# Binding a strand and its flanking helices on a short chain dehydrogenase

The surface this binder covers is a largely hydrophobic stretch of β-strands, flanking helices and loops on a bacterial short chain dehydrogenase. The binder is a 94-residue minibinder that meets it with strands, loops and a helix of its own.

Target sequence, possibly one domain of the protein: MPDKVYVITGPTSGFGRRTALELAEHGTVVLVGRNAAKLDDVRSSIEGRGGKAVSVLCDLSDLTSVRRAVAQITELGLPITGVLNNAGIFPNRPGTNALG

Starting binder sequence: MFFIRLYEENGRLKIEAINEKGEVKTKSIPAKNSKLLPFDLPDSYVDIVLRAMKKYPGLSIGKFENDGKTLLVLIAYDEKEKEPRVIKVERLEN

A model of the two together, with the target as the first chain:
Amino acid sequence: MPDKVYVITGPTSGFGRRTALELAEHGTVVLVGRNAAKLDDVRSSIEGRGGKAVSVLCDLSDLTSVRRAVAQITELGLPITGVLNNAGIFPNRPGTNALG
Amino acid sequence: MFFIRLYEENGRLKIEAINEKGEVKTKSIPAKNSKLLPFDLPDSYVDIVLRAMKKYPGLSIGKFENDGKTLLVLIAYDEKEKEPRVIKVERLEN
């Protein structure tokens, strides 16, 4: 029974990953990031510890992608308790954002 | 629910809040001599962030280098003013 749902961007490495794992002990975690394989790794770690997680693909450098992710999360109909926006956007970087 | 995007553009920090309907509100502040850093913090900050999330349901965290100093900037959505707002700036030990 997940009374609490937390959304976190940038959950795949560093502080974001550690925070996502800790949040998963308090509720369901919606993992938002641009790399499906890395998101799946964190989700598997959470599930391996008995937690629940949902992955949502999002490229934060692309506002259309962000709007799509917001709509996707809203459609889940979950009682969002909090959102941690842990990722930044660095121009001129290919691939994954340095902030995770 | 509010997503917040942080990025630098033309010497300014852009703070964009995106609501559940996909509507965007952007605040732009001067960021000369500032550089958005890859974000990492010690584990001791996890509890602090979790507690802040209960108080600010749209929390964002940025890490900046400014004039040789490393700063942690907490940003939340101000529902009264309908805009993102810097709520705390904390200097990190190097």
């Amino acid at each position: 029974m997940p009374d609490k749902v937390y959304v976190i961007t940038g959950p795949t490495s560093g502080f974001g990953r550690r925070t996502a794992l800790e949040l998963a002990e308090h509720g369901t975690v919606v993992l938002v990031g641009r790399n499906a394989a890395k998101l799946d790794d964190v989700r598997s770690s959470i599930e391996g510890r008995g937690g629940k997680a949902v992955s949502v693909l999002c490229d934060l450098s692309d506002l259309t992608s962000v709007r799509r992710a917001v709509a996707q999360i809203t459609e889940l109909g979950l009682p969002i308790t909090g959102v941690l926006n842990n990722a930044g956007i660095f121009p001129n970087r290919p691939g994954t954002n340095a902030l995770g | 629910m509010f997503f917040i995007r942080l990025y630098e553009e033309n010497g300014r920090l852009k703070i964009e809040a995106i609501n559940e309907k996909g509507e965007v509100k952007t605040k732009s502040i001067p960021a000369k001599n500032s550089k958005l850093l890859p974000f990492d913090l010690p584990d001791s900050y996890v509890d602090i962030v979790l507690r802040a999330m209960k108080k600010y349901p749209g929390l964002s965290i940025g890490k900046f280098e400014n004039d040789g100093k490393t700063l942690l900037v907490l940003i939340a959505y101000d529902e009264k003013e309908k805009e993102p707002r810097v709520i705390k700036v904390e200097r990190l030990e190097n």

All structures and binding outcomes here are computed predictions, not measurements. Each replacement is made in the best design so far and is carried forward only if it improves predicted binding.

## The binder's helix and its surroundings

Would V46L, in the binder's helix, strengthen its grip on the target? No, predicted binding stays roughly where it was. Valine touches the target's Phe15 and Glu22, while the longer leucine keeps Phe15 and trades Glu22 for Thr19, apparently an even exchange.

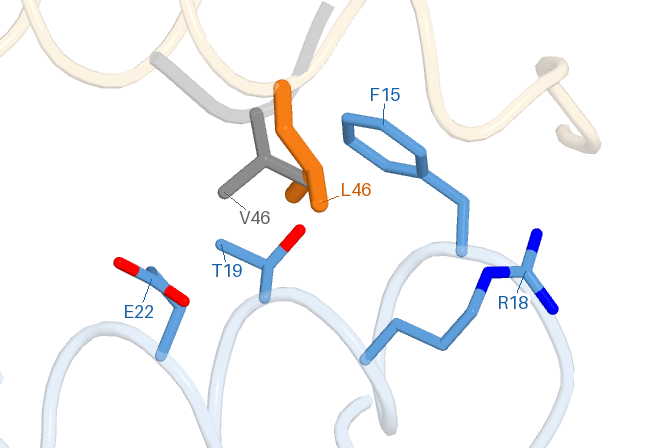
V46L is shown with the old side chain in gray, the new one in orange, and target Phe15, Arg18, Thr19 and Glu22 in blue. Dashes in these pictures mark polar contacts in a single prediction; some don't hold up in repeat predictions, and the text doesn't count them.

What is the expected binding outcome of S60E, in the binder's fifth strand? Probably diminished binding. Serine hydrogen-bonds to the backbone of target Asn85, whereas the glutamate design cannot be placed reliably. A long, charged side chain may fit poorly so near the target's backbone.

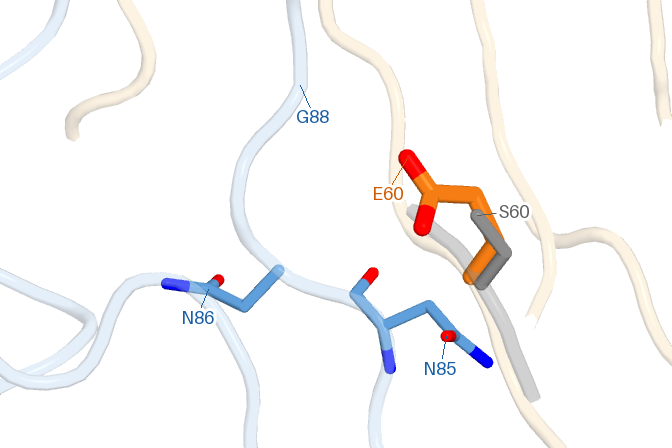
S60E is shown with target Asn85, Asn86 and Gly88.

If L36M went into the binder's fourth strand, would the complex be more or less stable? About equally stable, by prediction. The flexible methionine keeps leucine's contact with target Phe90 and also reaches Gly88, which offers little surface to bury.

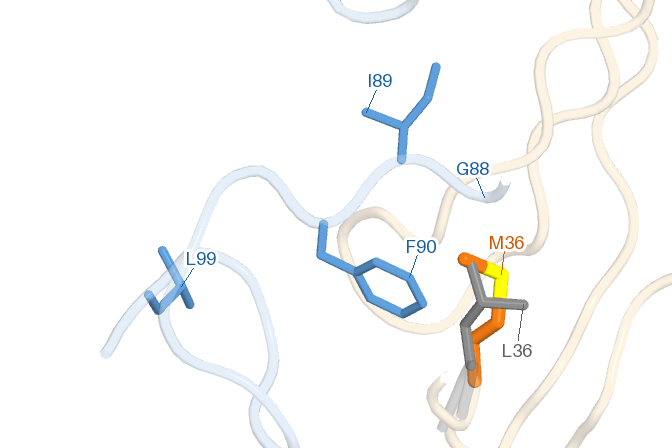
L36M appears beside target Gly88, Ile89, Phe90 and Leu99.

Would V24T, in the binder's third strand, tighten its hold? No, the modelled hold is much the same. Threonine has nearly the shape of valine, and both rest against target Leu63, so the added hydroxyl seems tolerated.

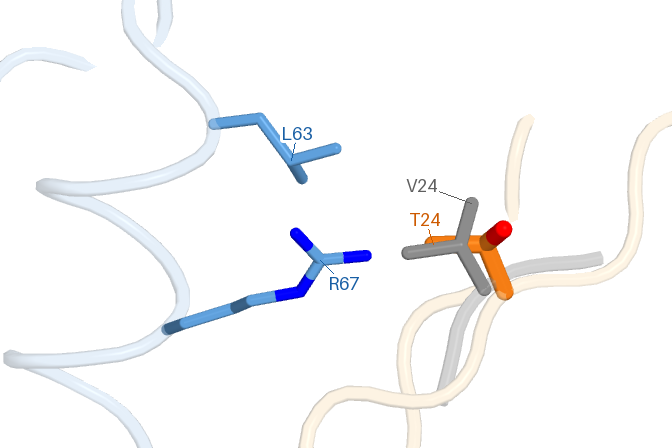
V24T is drawn with target Leu63 and Arg67.

What is the expected outcome of Y45W, in the binder's helix? Probably unchanged binding. Tyrosine lies against target Phe15, while the larger tryptophan only grazes it, suggesting that this particular ring contact is not essential.

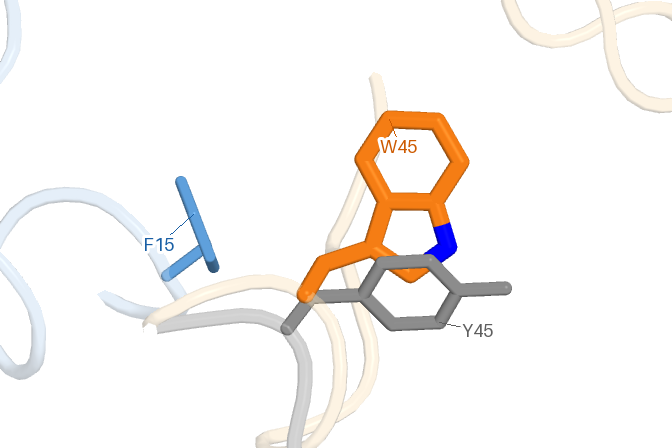
Y45W is shown with target Phe15.

If L37E went into the binder's loop ahead of the helix, would the complex be more or less stable? About equally stable in the model. Leucine only brushes target Phe90 and Leu99, and glutamate brushes Phe90, so there is probably little packing for the charge to spoil.

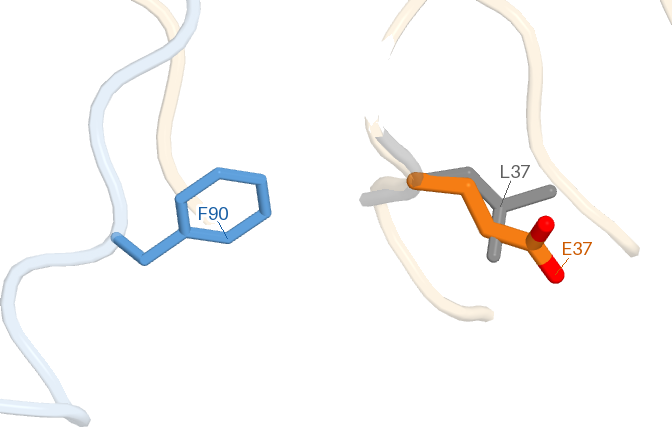
L37E appears beside target Phe90.

Would L36V, in the fourth strand, strengthen the binder's grip? No, predicted binding holds about level. The shorter, branched side chain meets target Ile89 instead of Phe90. Binder Leu6 loses its backbone hydrogen bond with Ile89, while binder Phe3 gains target Leu60 and Val66, in a wider reshuffle whose effects may cancel.

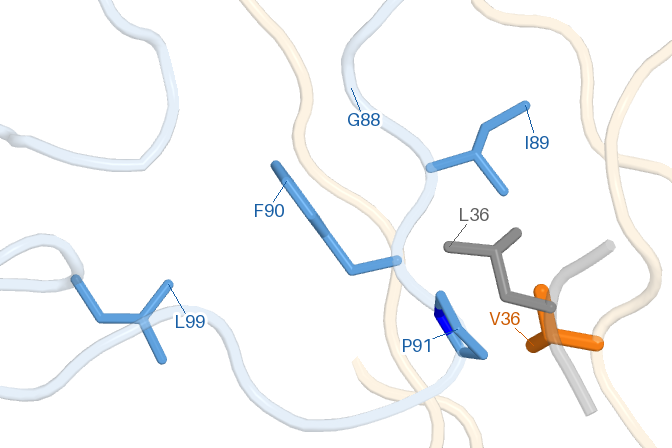
L36V is drawn with target Gly88, Ile89, Phe90, Pro91 and Leu99.

What is the expected binding outcome of V46Y, in the binder's helix? Probably diminished binding. Valine sits against target Phe15 and Glu22, but tyrosine yields no trustworthy arrangement of the complex. Since leucine is tolerated here, the large, rigid ring may exceed the available room.

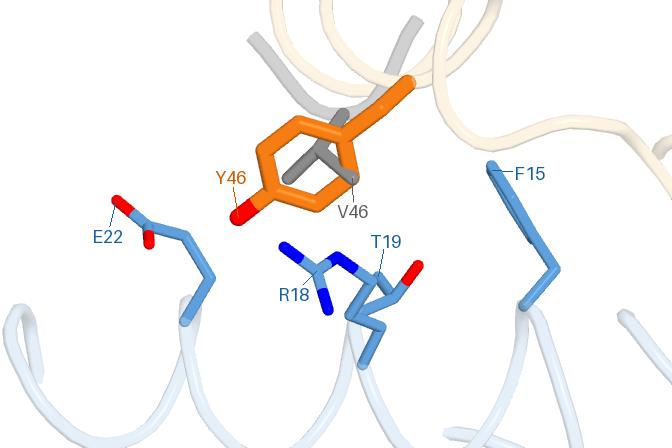
V46Y is shown with target Phe15, Arg18, Thr19 and Glu22.

If D43N went into the binder's helix, would the complex be more or less stable? It is predicted to be about equally stable. Neutral asparagine gives up aspartate's salt bridge with target Arg18 but still leans on that residue, so the charge pairing appears to add little.

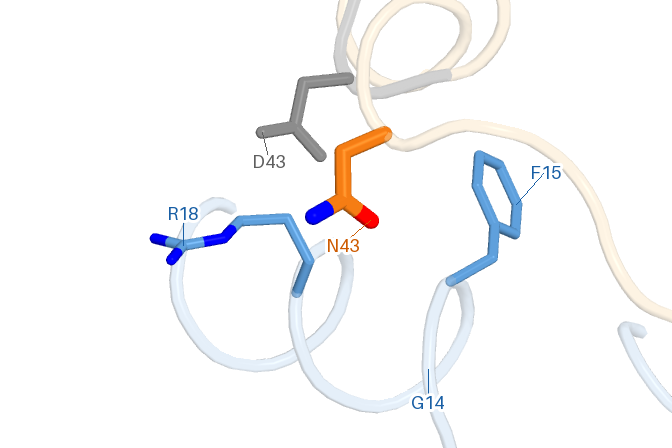
D43N appears beside target Gly14, Phe15 and Arg18.

## The binder's loops and the end of its helix

Would F39V, in the loop ahead of the helix, strengthen the binder's grip? Yes, it strengthens predicted binding, and this becomes the best design so far. Phenylalanine presses against target Phe15 and Asn86, whereas valine only skims them and Ile89.

Binder Asp40 also loses a hydrogen bond to the Phe15 backbone, and binder Asp47 no longer sits near the like-charged target Glu22. That repulsion also disappears in designs that bring no gain, so the contacts do not readily explain the improvement.

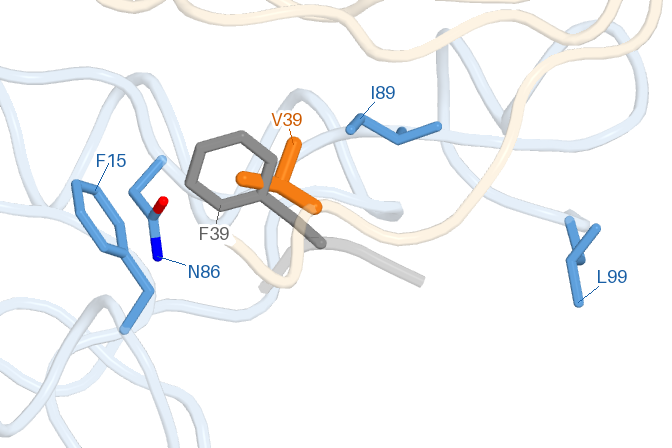
F39V is drawn with target Phe15, Asn86, Ile89 and Leu99.

What is the expected outcome of adding P57K, in the binder's loop after the helix? Probably unchanged binding. Proline and lysine both make a backbone-to-backbone hydrogen bond with target Val83, an interaction that seems indifferent to which of the two is present.

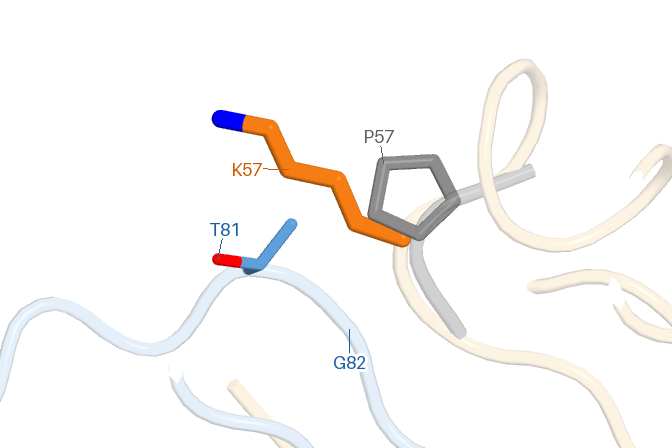
P57K is shown with target Thr81 and Gly82.

If M53L went into the binder's helix, would the complex be more or less stable? More stable, by prediction, so it joins F39V in the best design so far. Methionine contacts target Leu23, Gly82, Val83 and Leu84, while leucine contacts Tyr6, Gly82 and Leu84. The branched, less flexible leucine may fit this hydrophobic patch better or cost less to hold in place.

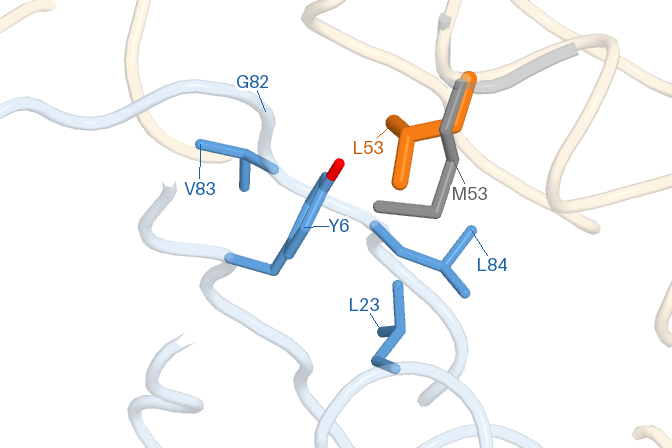
M53L appears among target Tyr6, Leu23, Gly82, Val83 and Leu84.

Would L41W, in the loop ahead of the helix, tighten the binder's hold? No, it weakens the predicted grip. Both side chains meet target Phe15, but with tryptophan, binder Tyr45 loses that contact and binder Ile61 trades target Leu84 for Phe15 and Asn86. The bulky ring may disturb the packing around it.

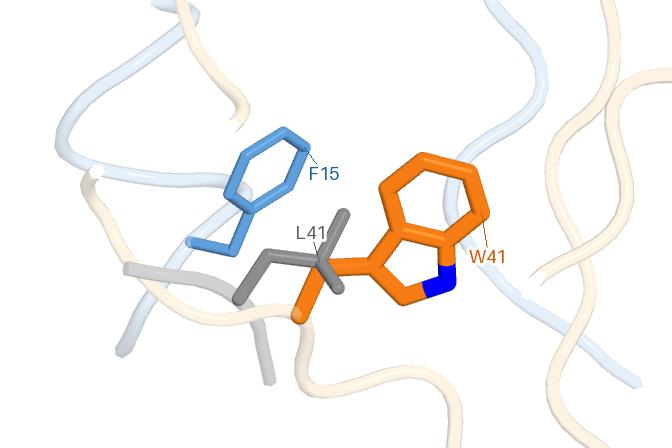
L41W is drawn with target Phe15.

## The binder's strands and the target's adjoining loops

What is the expected binding outcome of R5Y, in the binder's first strand? Probably diminished binding. Arginine hydrogen-bonds to the backbone of target Leu60 and touches Ile89. Tyrosine instead lies against Leu60, Val66 and Phe90, while binder Leu6 and Tyr7 lose their hold on Ile89. The new packing apparently cannot make up for these losses.

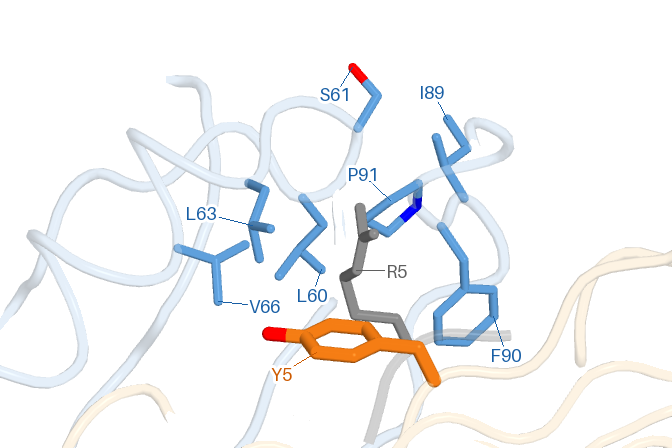
R5Y is shown with target Leu60, Val66, Ile89 and Phe90.

If L37V went into the binder's loop ahead of the helix, would the complex be more or less stable? About equally stable in the model. Leucine and valine each make only glancing contact with target Phe90, which, like the glutamate result, suggests a peripheral position.

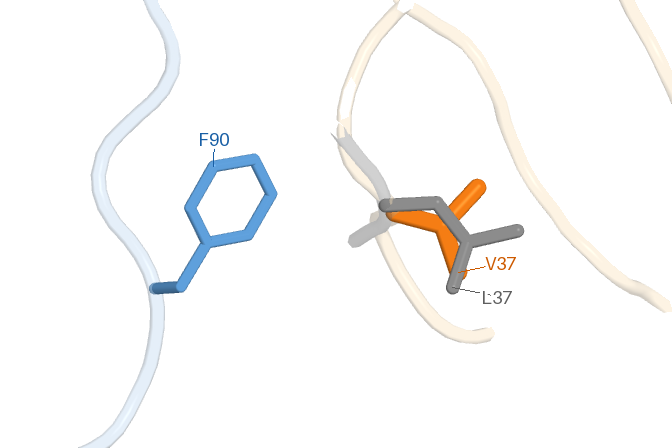
L37V appears beside target Phe90.

Would Y7M, in the first strand, strengthen the binder's grip? No, computed binding stays roughly where it was. Methionine takes over tyrosine's contact with target Ile89, so a nonpolar chain seems to serve as well as the ring.

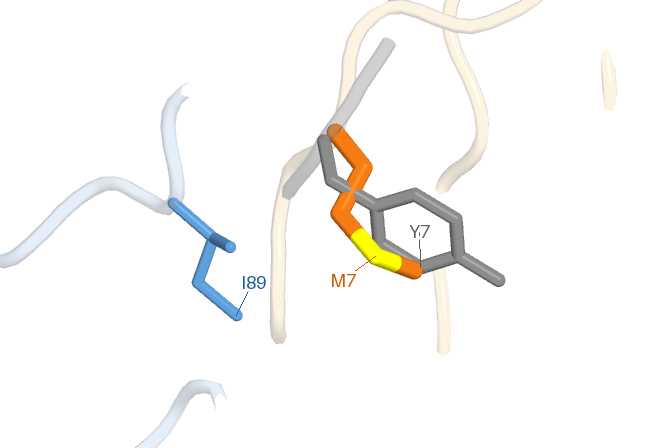
Y7M is drawn with target Ile89.

What is the expected binding outcome of G58I, in the binder's fifth strand? Probably improved binding, and the replacement is kept. Glycine, lacking a side chain, scarcely reaches target Val83, whereas isoleucine nestles against it. Binder Phe2 also gains target Val7 and Val83, while binder Phe3 loses Val7. Isoleucine may both cover hydrophobic surface and steady the strand, as β-branched residues often do.

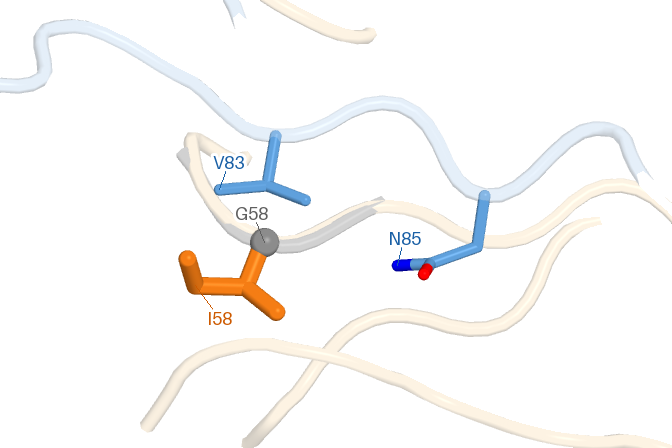
G58I is shown with target Val83 and Asn85.

If R5D went into the binder's first strand, would the complex be more or less stable? Less stable, by prediction. The short aspartate loses the hydrogen bond to target Leu60 and only skirts Gly88, Ile89, Phe90 and Arg93. Binder Phe2 also loses target Val7, Ile73 and Val83, although binder Met1 and Glu20 gain contacts. Tyrosine loses the same bond, which suggests that arginine's long reach as a donor matters.

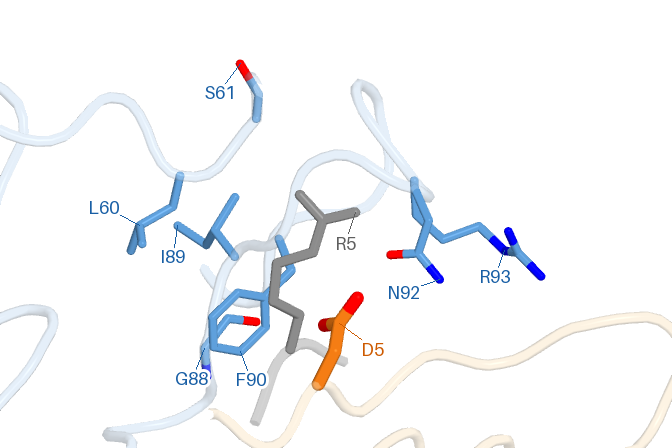
R5D appears with target Leu60, Gly88, Ile89, Phe90 and Arg93.

## The whole interface

The best design overall carries F39V, M53L and G58I. It is predicted to bind far better than the starting design, and its interface is modelled with confidence.

Final binder sequence: MFFIRLYEENGRLKIEAINEKGEVKTKSIPAKNSKLLPVDLPDSYVDIVLRALKKYPILSIGKFENDGKTLLVLIAYDEKEKEPRVIKVERLEN

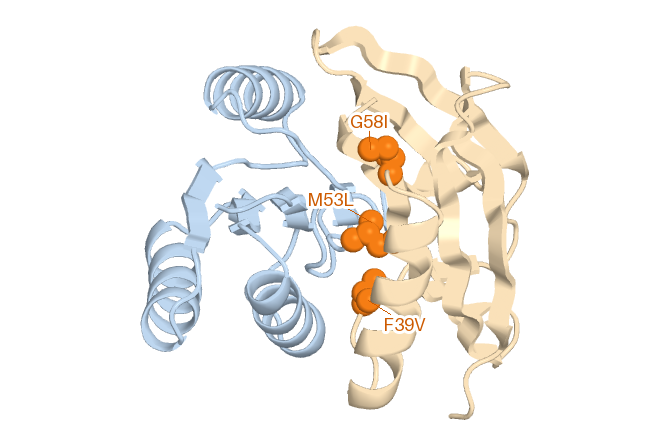
The final complex has the target in pale blue, the binder in pale orange, and the side chains from F39V, M53L and G58I as orange spheres.

The predictions favor a binder that pairs its backbone with target Val83 and Asn85, here through Pro57, Leu59 and Ile61, and surrounds that pairing with branched hydrophobic side chains, notably Leu53 and Ile58. Alongside, the binder's aromatic Phe2 and Phe3 cover nonpolar strand and helix surface. A long hydrogen-bond donor, Arg5, reaches the backbone of target Leu60.

Around target Phe15, the predictions favor modest aliphatic side chains on the binder: Val39, Leu41, and valine or leucine at 46. Binder positions 7, 24, 36, 37, 43, 45 and 57 accept the replacements tried without clear gain. The changes to avoid, on these predictions, are large aromatic rings at 39, 41 or 46, glutamate at 60, and tyrosine or aspartate in place of Arg5.